Nanobody substitutions against a Vibrio BIG2 domain

The target is a BIG2 domain-containing protein from Vibrio mediterranei, and the sequence used may represent just one of its domains. The site combines short stretches of strand with neighboring loops, and presents isoleucines among polar and charged residues. All structures and binding outcomes here came from prediction, and none was measured experimentally.

Target sequence: MTHAVLTTIQMTPALGSVAQNQAEALTAIATYSDTSSSNVTHSVAWISRDNNIVTVTSEGVLTAVREGTTAITAIKDGIISNEADVHVC

Starting nanobody: QVQLQESGGGLVQAGGSLRLSCAASGSSISNDFVGWYRQAPGKQREFVAISDRGNKVYAGSVKGRFTISRDNAKNTVYLQMNSLEPEDTAVYYCNVYRDYTYYWGQGTQVTVSA

Predicted complex (target, then binder):
């Protein structure tokens, strides 16, 4: 008997420009090998590619800190989600 | 295009330590996700650790015992493995993720004796 394994993570919403000091809530949805899905927002590792520009909490709350461009992604069980590009104004 | 070569594997007694290295060539890995995976005989390849600049994520079974790191000047990724257990016995693979593509090394054998 084979257990379902995580195959993809989709992070939403897609972000574009975010004003400094704005916060945005992100959601991560996992898809498994048996085609089931679940909300994994609170069990992924949230990654900002530059914490000086954007920070993100363990709950998926992004805060725009300083003008610049970076990306957010989520990681669980070695699976890396889509990247949400973020421009802070 | 990046090529990866692992080294540092070997035989070690339980409780011991080992440091794996992964030399990257062909292009710089400073902006990539880098990682380590392992595969024991008869098992699926399993996630061990992933890192980017400043962030590190570990599998629960190795957290607190293993540390991923990198030296961008040497274009090299490391895995420090402490408090090794027989269950850590596997072939360890270095990995780079760039532009939705995984690049893999050839693997290095780690064997932990009781």
């Amino acid at each position: 008997m084979t257990h379902a394994v995580l195959t993809t993570i989709q992070m939403t919403p897609a972000l574009g420009s975010v004003a400094q000091n704005q916060a945005e809530a992100l959601t991560a949805i996992a898809t498994y090998s048996d085609t089931s899905s679940s909300n994994v927002t609170h069990s992924v590792a949230w990654i900002s590619r530059d914490n000086n520009i954007v920070t993100v909490t363990s709950e998926g709350v992004l805060t725009a800190v300083r003008e610049g461009t970076t990306a957010i992604t989520a990681i669980k069980d070695g699976i890396i989600s889509n990247e949400a590009d973020v421009h802070v104004c | 295009q990046v090529q990866l070569q692992e080294s540092g594997g070997g035989l070690v007694q339980a409780g011991g330590s080992l440091r794996l290295s992964c030399a990257a060539s062909g292009s710089s890995i400073s902006n990539d996700f880098v990682g380590w995976y392992r595969q024991a005989p008869g098992k699926q390849r399993e996630f061990v650790a992933i890192s980017d600049r400043g962030n590190k994520v570990y599998a629960g079974s190795v957290k607190g015992r293993f540390t991923i790191s990198r030296d961008n000047a040497k274009n090299t990724v490391y895995l420090q493995m402490n408090s090794l257990e027989p269950e850590d016995t596997a072939v360890y693979y270095c990995n780079v993720y760039r532009d939705y593509t995984y690049y893999w090394g050839q693997g290095t054998q780690v064997t932990v004796s009781a």

Residues are numbered sequentially along each chain, without an antibody numbering scheme. Every substitution was in the nanobody, and each variant was made from and compared with the current lead, initially the starting design.

1. N55Q lengthened a CDR2 asparagine that lay against target Ile47 and hydrogen-bonded to the backbone of target Ser48. Computed binding was essentially unchanged, and the starting design remained the lead. Gln55 kept both interactions, suggesting that the amide could work at either length. Nearby contacts shifted: target Ile47 gained contact with binder Asp52 and lost it with Phe33, while binder Arg53 gave up its salt bridge to target Asp50 and approached the like-charged Arg49.

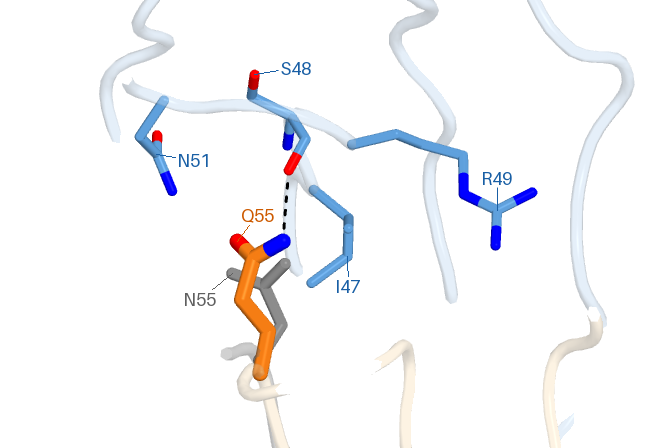
N55Q is shown beside target Ile47, Ser48, Arg49 and Asn51, with the old side chain gray, the new one orange and target residues blue. Throughout, dashed lines are the polar contacts of just the one model drawn; only those that persist from model to model count as bonds in the text.

2. I50N put an amide in place of a CDR2 isoleucine that rested on target Ile75, Gly78 and Ile80. The calculation strongly disfavored it, and no reliable bound arrangement emerged. That patch offers mostly nonpolar surface, so an asparagine would probably shed water there without finding good hydrogen-bond partners.

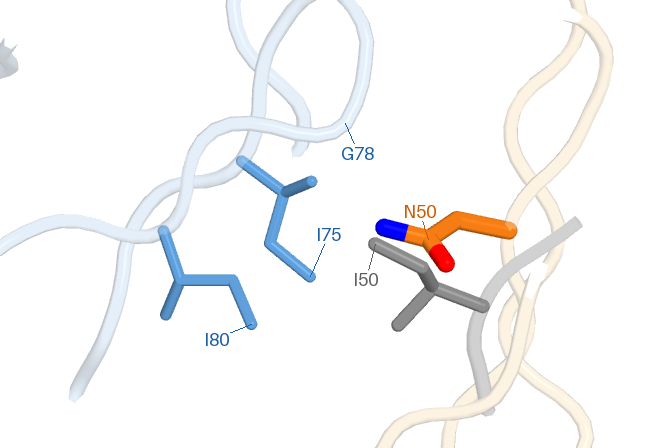
I50N is shown with target Ile75, Gly78 and Ile80.

3. D52S and V57A shortened two CDR2 side chains. Asp52 had leaned on target Arg49 and formed a salt bridge with it, and Val57 had touched target Ala45. The variant ranked far lower and could not be placed with confidence. Smaller residues may have left both spots poorly covered, but the two effects could not be separated.

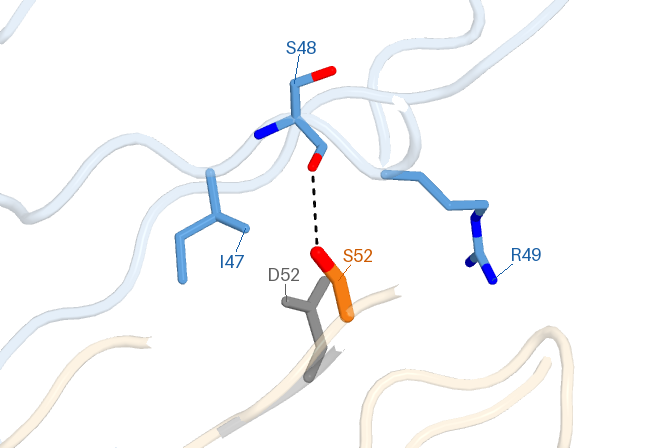
D52S is shown with target Ile47, Ser48 and Arg49.

4. Y97W enlarged the CDR3 aromatic residue that sat on target Ile80. The predicted effect was positive, and this variant became the current lead. Trp97 retained Ile80 and also reached target Glu83, so the broader indole probably helped by covering more surface. The gain came even though binder Arg53 lost its hydrogen bond to the target Arg49 backbone and its salt bridge to Asp50.

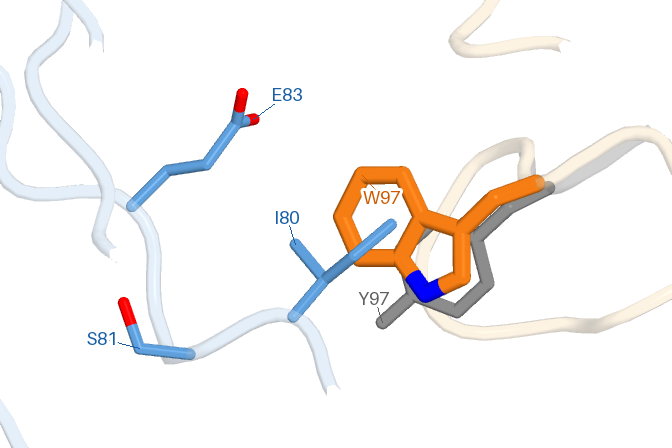
Y97W is shown with target Ile80, Ser81 and Glu83.

5. Y102R replaced a CDR3 tyrosine that, in the current lead, hydrogen-bonded to the backbone of target Gly78. Computed binding went up, and Arg102 was carried forward with Trp97. The arginine bonded to the same backbone, so the contacts alone did not explain the improvement. A guanidinium group may be a better donor there, or its charge may suit an acidic target with Asp77 next door.

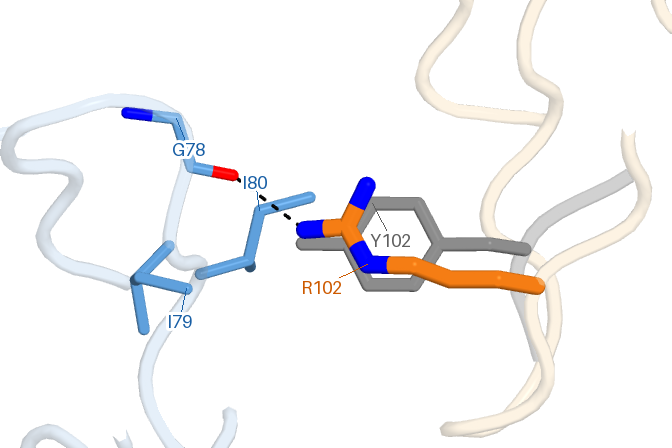
Y102R is shown with target Gly78, Ile79 and Ile80.

6. Y100L changed another CDR3 tyrosine, which lay along target Asn82 and hydrogen-bonded to the backbone of Glu83. This was predicted to be severely damaging, and the binding position became uncertain. Leucine has neither the flat ring nor the hydroxyl, and was probably a poor match for this polar stretch of loop.

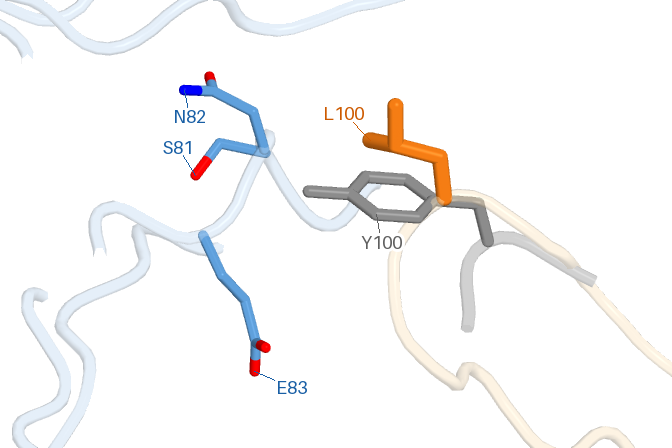
Y100L is shown with target Ser81, Asn82 and Glu83.

7. R53Y introduced a ring at a CDR2 position where arginine now only grazed target Arg49 and Asp50. The variant ranked much lower, with no dependable model of the complex. Losing such marginal contacts hardly accounted for that. The rigid ring may have crowded the interface edge or disturbed the shape of CDR2.

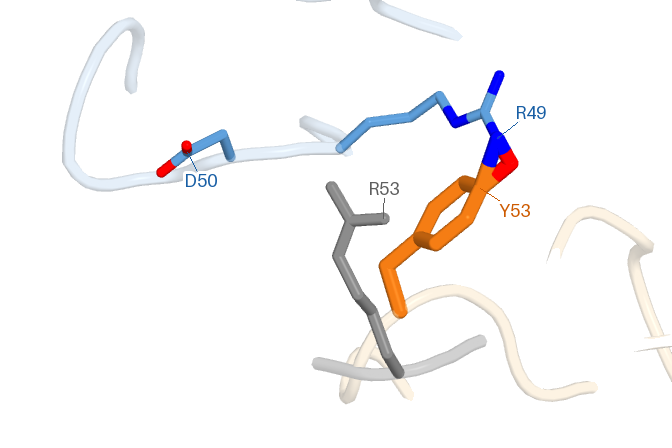
R53Y is shown with target Arg49 and Asp50.

8. W97F reduced the size of the CDR3 ring spanning target Ile80 and Glu83. Computed binding fell sharply, so tryptophan stayed. Phe97 still touched Ile80 but, like the original tyrosine, did not reach Glu83, and binder Arg53 moved close to the positive charge of target Arg49. This supported the idea that the extent of the indole mattered, beyond simply being aromatic.

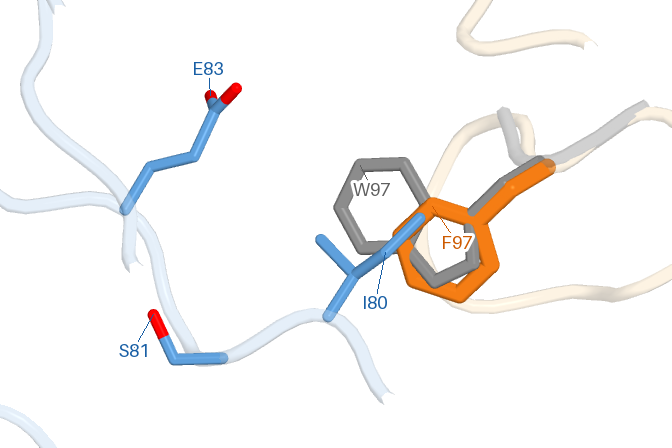
W97F is shown with target Ile80, Ser81 and Glu83.

9. F33I altered the CDR1 residue nestled among target Ile47, Arg49, Thr73, Ile75 and Ile80. The predicted effect was strongly negative, and no convincing complex was obtained. Isoleucine is also hydrophobic, but its smaller, branched side chain probably could not fill the space or span both strands as the phenyl ring had.

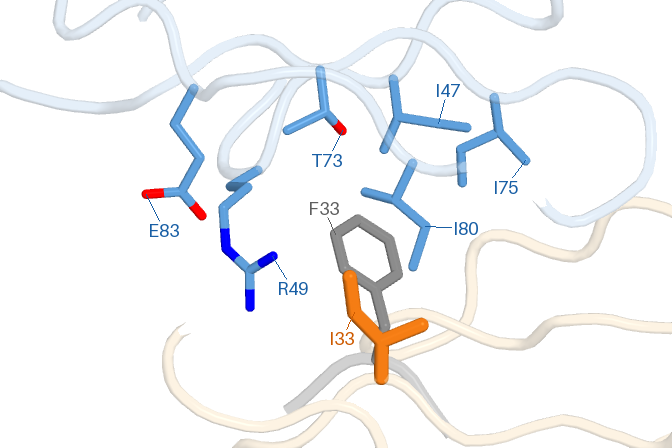
F33I is shown with target Ile47, Arg49, Thr73, Ile75, Ile80 and Glu83.

10. R53I exchanged the arginine that brushed target Arg49 and Asp50 for a compact nonpolar residue. It was predicted to be tolerated, ranking about level with the current lead, which kept Arg53. Ile53 made no persistent contact with the target. The arginine's contacts therefore seemed dispensable, and the earlier penalty was more likely a problem with tyrosine itself.

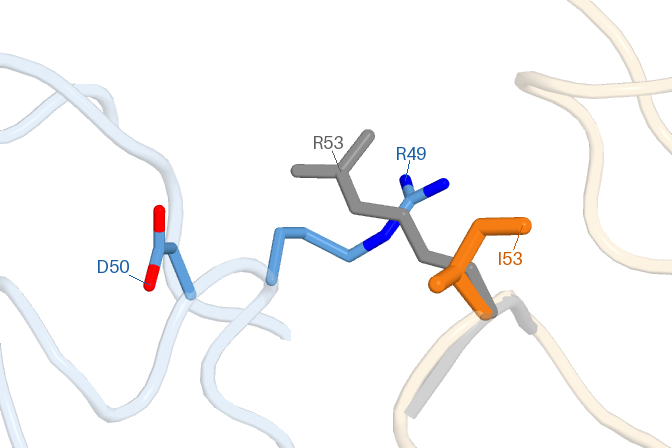
R53I is shown with target Arg49 and Asp50.

11. F33T and V57T placed threonines where CDR1 Phe33 had covered the target's isoleucine cluster and CDR2 Val57 had met target Ala45. The pair was heavily disfavored by the calculation, leaving the docking unresolved. Given the F33I result, loss of the ring could have been enough. Threonine is nearly the shape of valine, but its own effect at position 57 remained unknown.

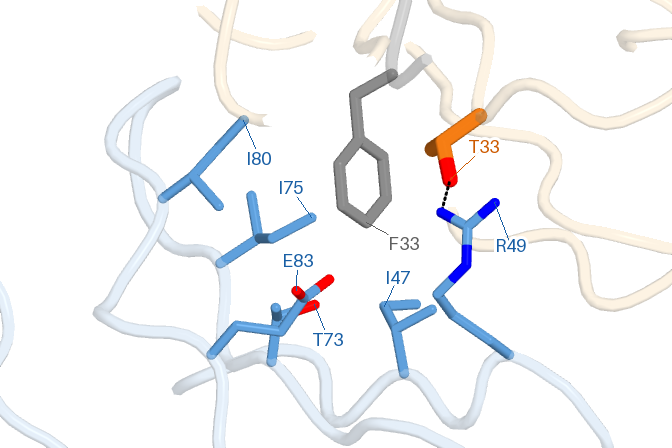
F33T is shown with target Ile47, Arg49, Thr73, Ile75, Ile80 and Glu83.

12. W97Y and Y100N changed two CDR3 aromatics, the first lying on target Ile80 and Glu83, the second on Asn82 with a hydrogen bond to the Glu83 backbone. Computed binding dropped steeply. Tyr97 touched only Ile80, and Asn100 had no stable contact with the target. The reversion undid an earlier gain, and asparagine was probably too short to stand in for Tyr100, so both may have contributed.

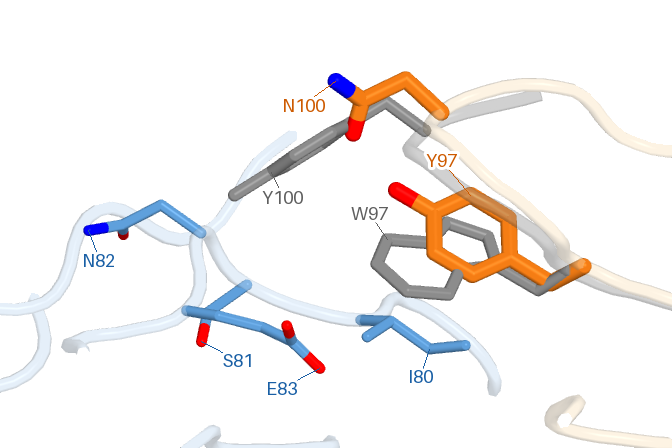
W97Y and Y100N are shown with target Ile80, Ser81, Asn82 and Glu83.

13. N55V and Y100S replaced the CDR2 amide beside target Ile47 and the Ser48 backbone, and the CDR3 tyrosine beside target Asn82 and the Glu83 backbone. This variant ranked far below the current lead and had no well-defined binding mode. Valine's side chain cannot hydrogen-bond, and serine holds its hydroxyl much closer to the main chain than tyrosine does. Either change could have been responsible.

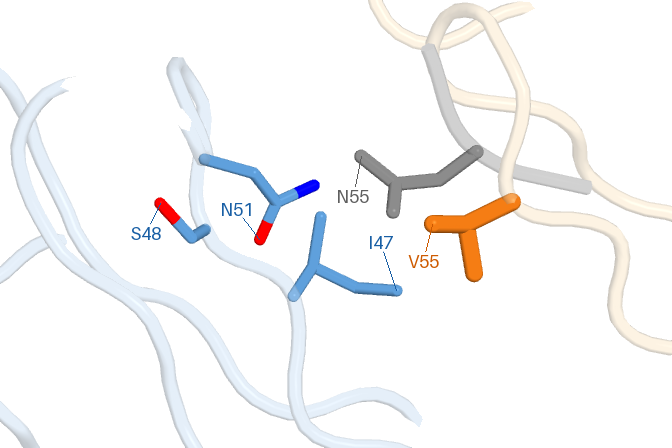
N55V is shown with target Ile47, Ser48 and Asn51.

14. D52Y and N55Q were combined in CDR2, where Asp52 had been salt-bridged to target Arg49, and Asn55 had contacted target Ile47 and the Ser48 backbone. The pair was predicted to be advantageous, and both entered the new lead. Tyr52 lay against Ile47 and Arg49 and hydrogen-bonded to the latter, while Gln55 preserved the asparagine's contacts. Since N55Q alone had been neutral, tyrosine was the likelier source of the gain, although that earlier test used a different background. Added packing plus a hydrogen bond apparently more than replaced the salt bridge.

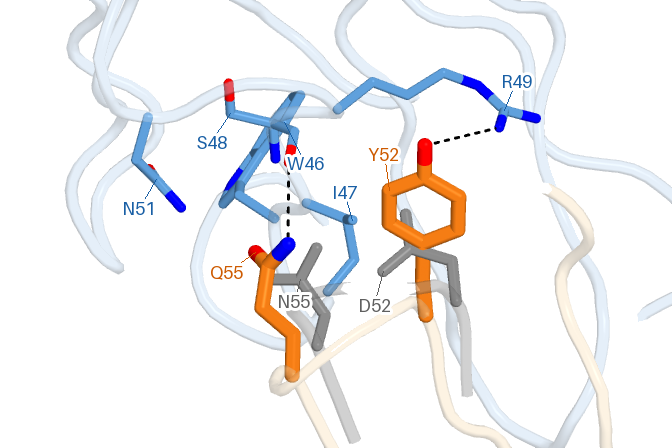
N55Q and D52Y are shown with target Trp46, Ile47, Ser48, Arg49 and Asn51.

15. I50A trimmed the CDR2 side chain covering target Ile75, Gly78 and Ile80 to a methyl group. The predicted effect was large and negative, with no trustworthy placement on the target. Alanine adds no polar group but would probably leave a cavity. Together with I50N, this suggested a need for substantial nonpolar bulk.

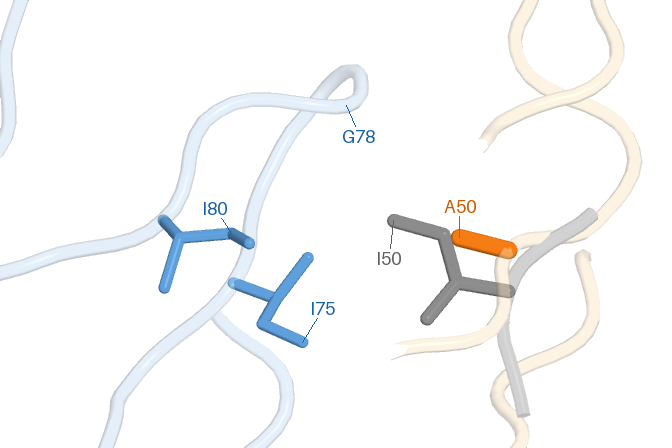
I50A is shown with target Ile75, Gly78 and Ile80.

16. Y100F removed just the hydroxyl from the CDR3 tyrosine that rested on target Asn82 and bonded to the Glu83 backbone. The calculation strongly disfavored the change and yielded no settled complex. Because the ring was retained, the hydroxyl's hydrogen bond was the likely missing element. The serine and asparagine variants were consistent with also needing the ring's reach, though each carried a second substitution.

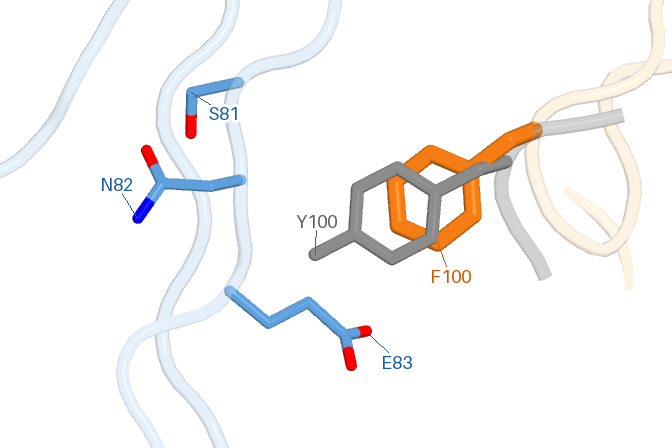
Y100F is shown with target Ser81, Asn82 and Glu83.

The best design overall was variant 14, carrying D52Y, N55Q, Y97W and Y102R. It ranked far higher than the starting nanobody, and its interface was predicted with confidence.

Final nanobody: QVQLQESGGGLVQAGGSLRLSCAASGSSISNDFVGWYRQAPGKQREFVAISYRGQKVYAGSVKGRFTISRDNAKNTVYLQMNSLEPEDTAVYYCNVWRDYTRYWGQGTQVTVSA

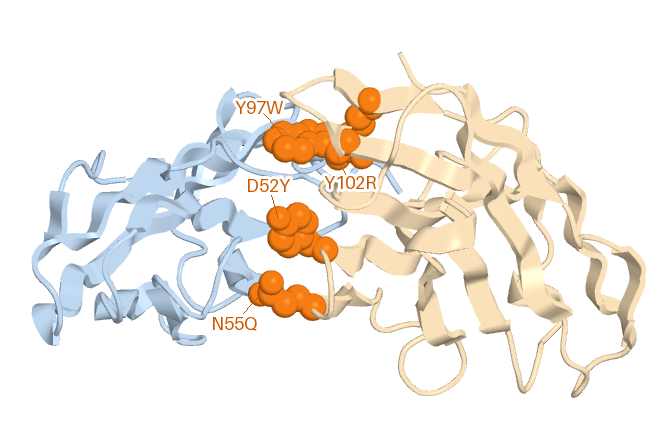
The whole final complex is shown with the target pale blue, the binder pale orange and the side chains that differ from the start as orange spheres.

The predictions favored a binder that covered the target's Ile47, Ile75 and Ile80 with large, well-fitting side chains: a phenyl ring at binder position 33, isoleucine at 50, and tryptophan at 97 extending to target Glu83. At binder position 52, a tyrosine touching both target Ile47 and Arg49 appeared preferable to an acidic partner for Arg49.

Around that core, they favored hydrogen bonds to the target backbone, from binder Tyr100 to Glu83, Arg102 to Gly78, and either amide at 55 to Ser48. Binder Asn31 at target Arg49, and framework Tyr37 and Phe47 at the target's Asp77–Gly78 loop, also made contact but were never varied. Binder Val57, on target Ala45, was never changed alone. The changes to avoid, by these calculations, were smaller or more polar residues at binder positions 33 and 50, a smaller ring at 97, loss of the ring or hydroxyl at 100, and tyrosine at the otherwise peripheral position 53.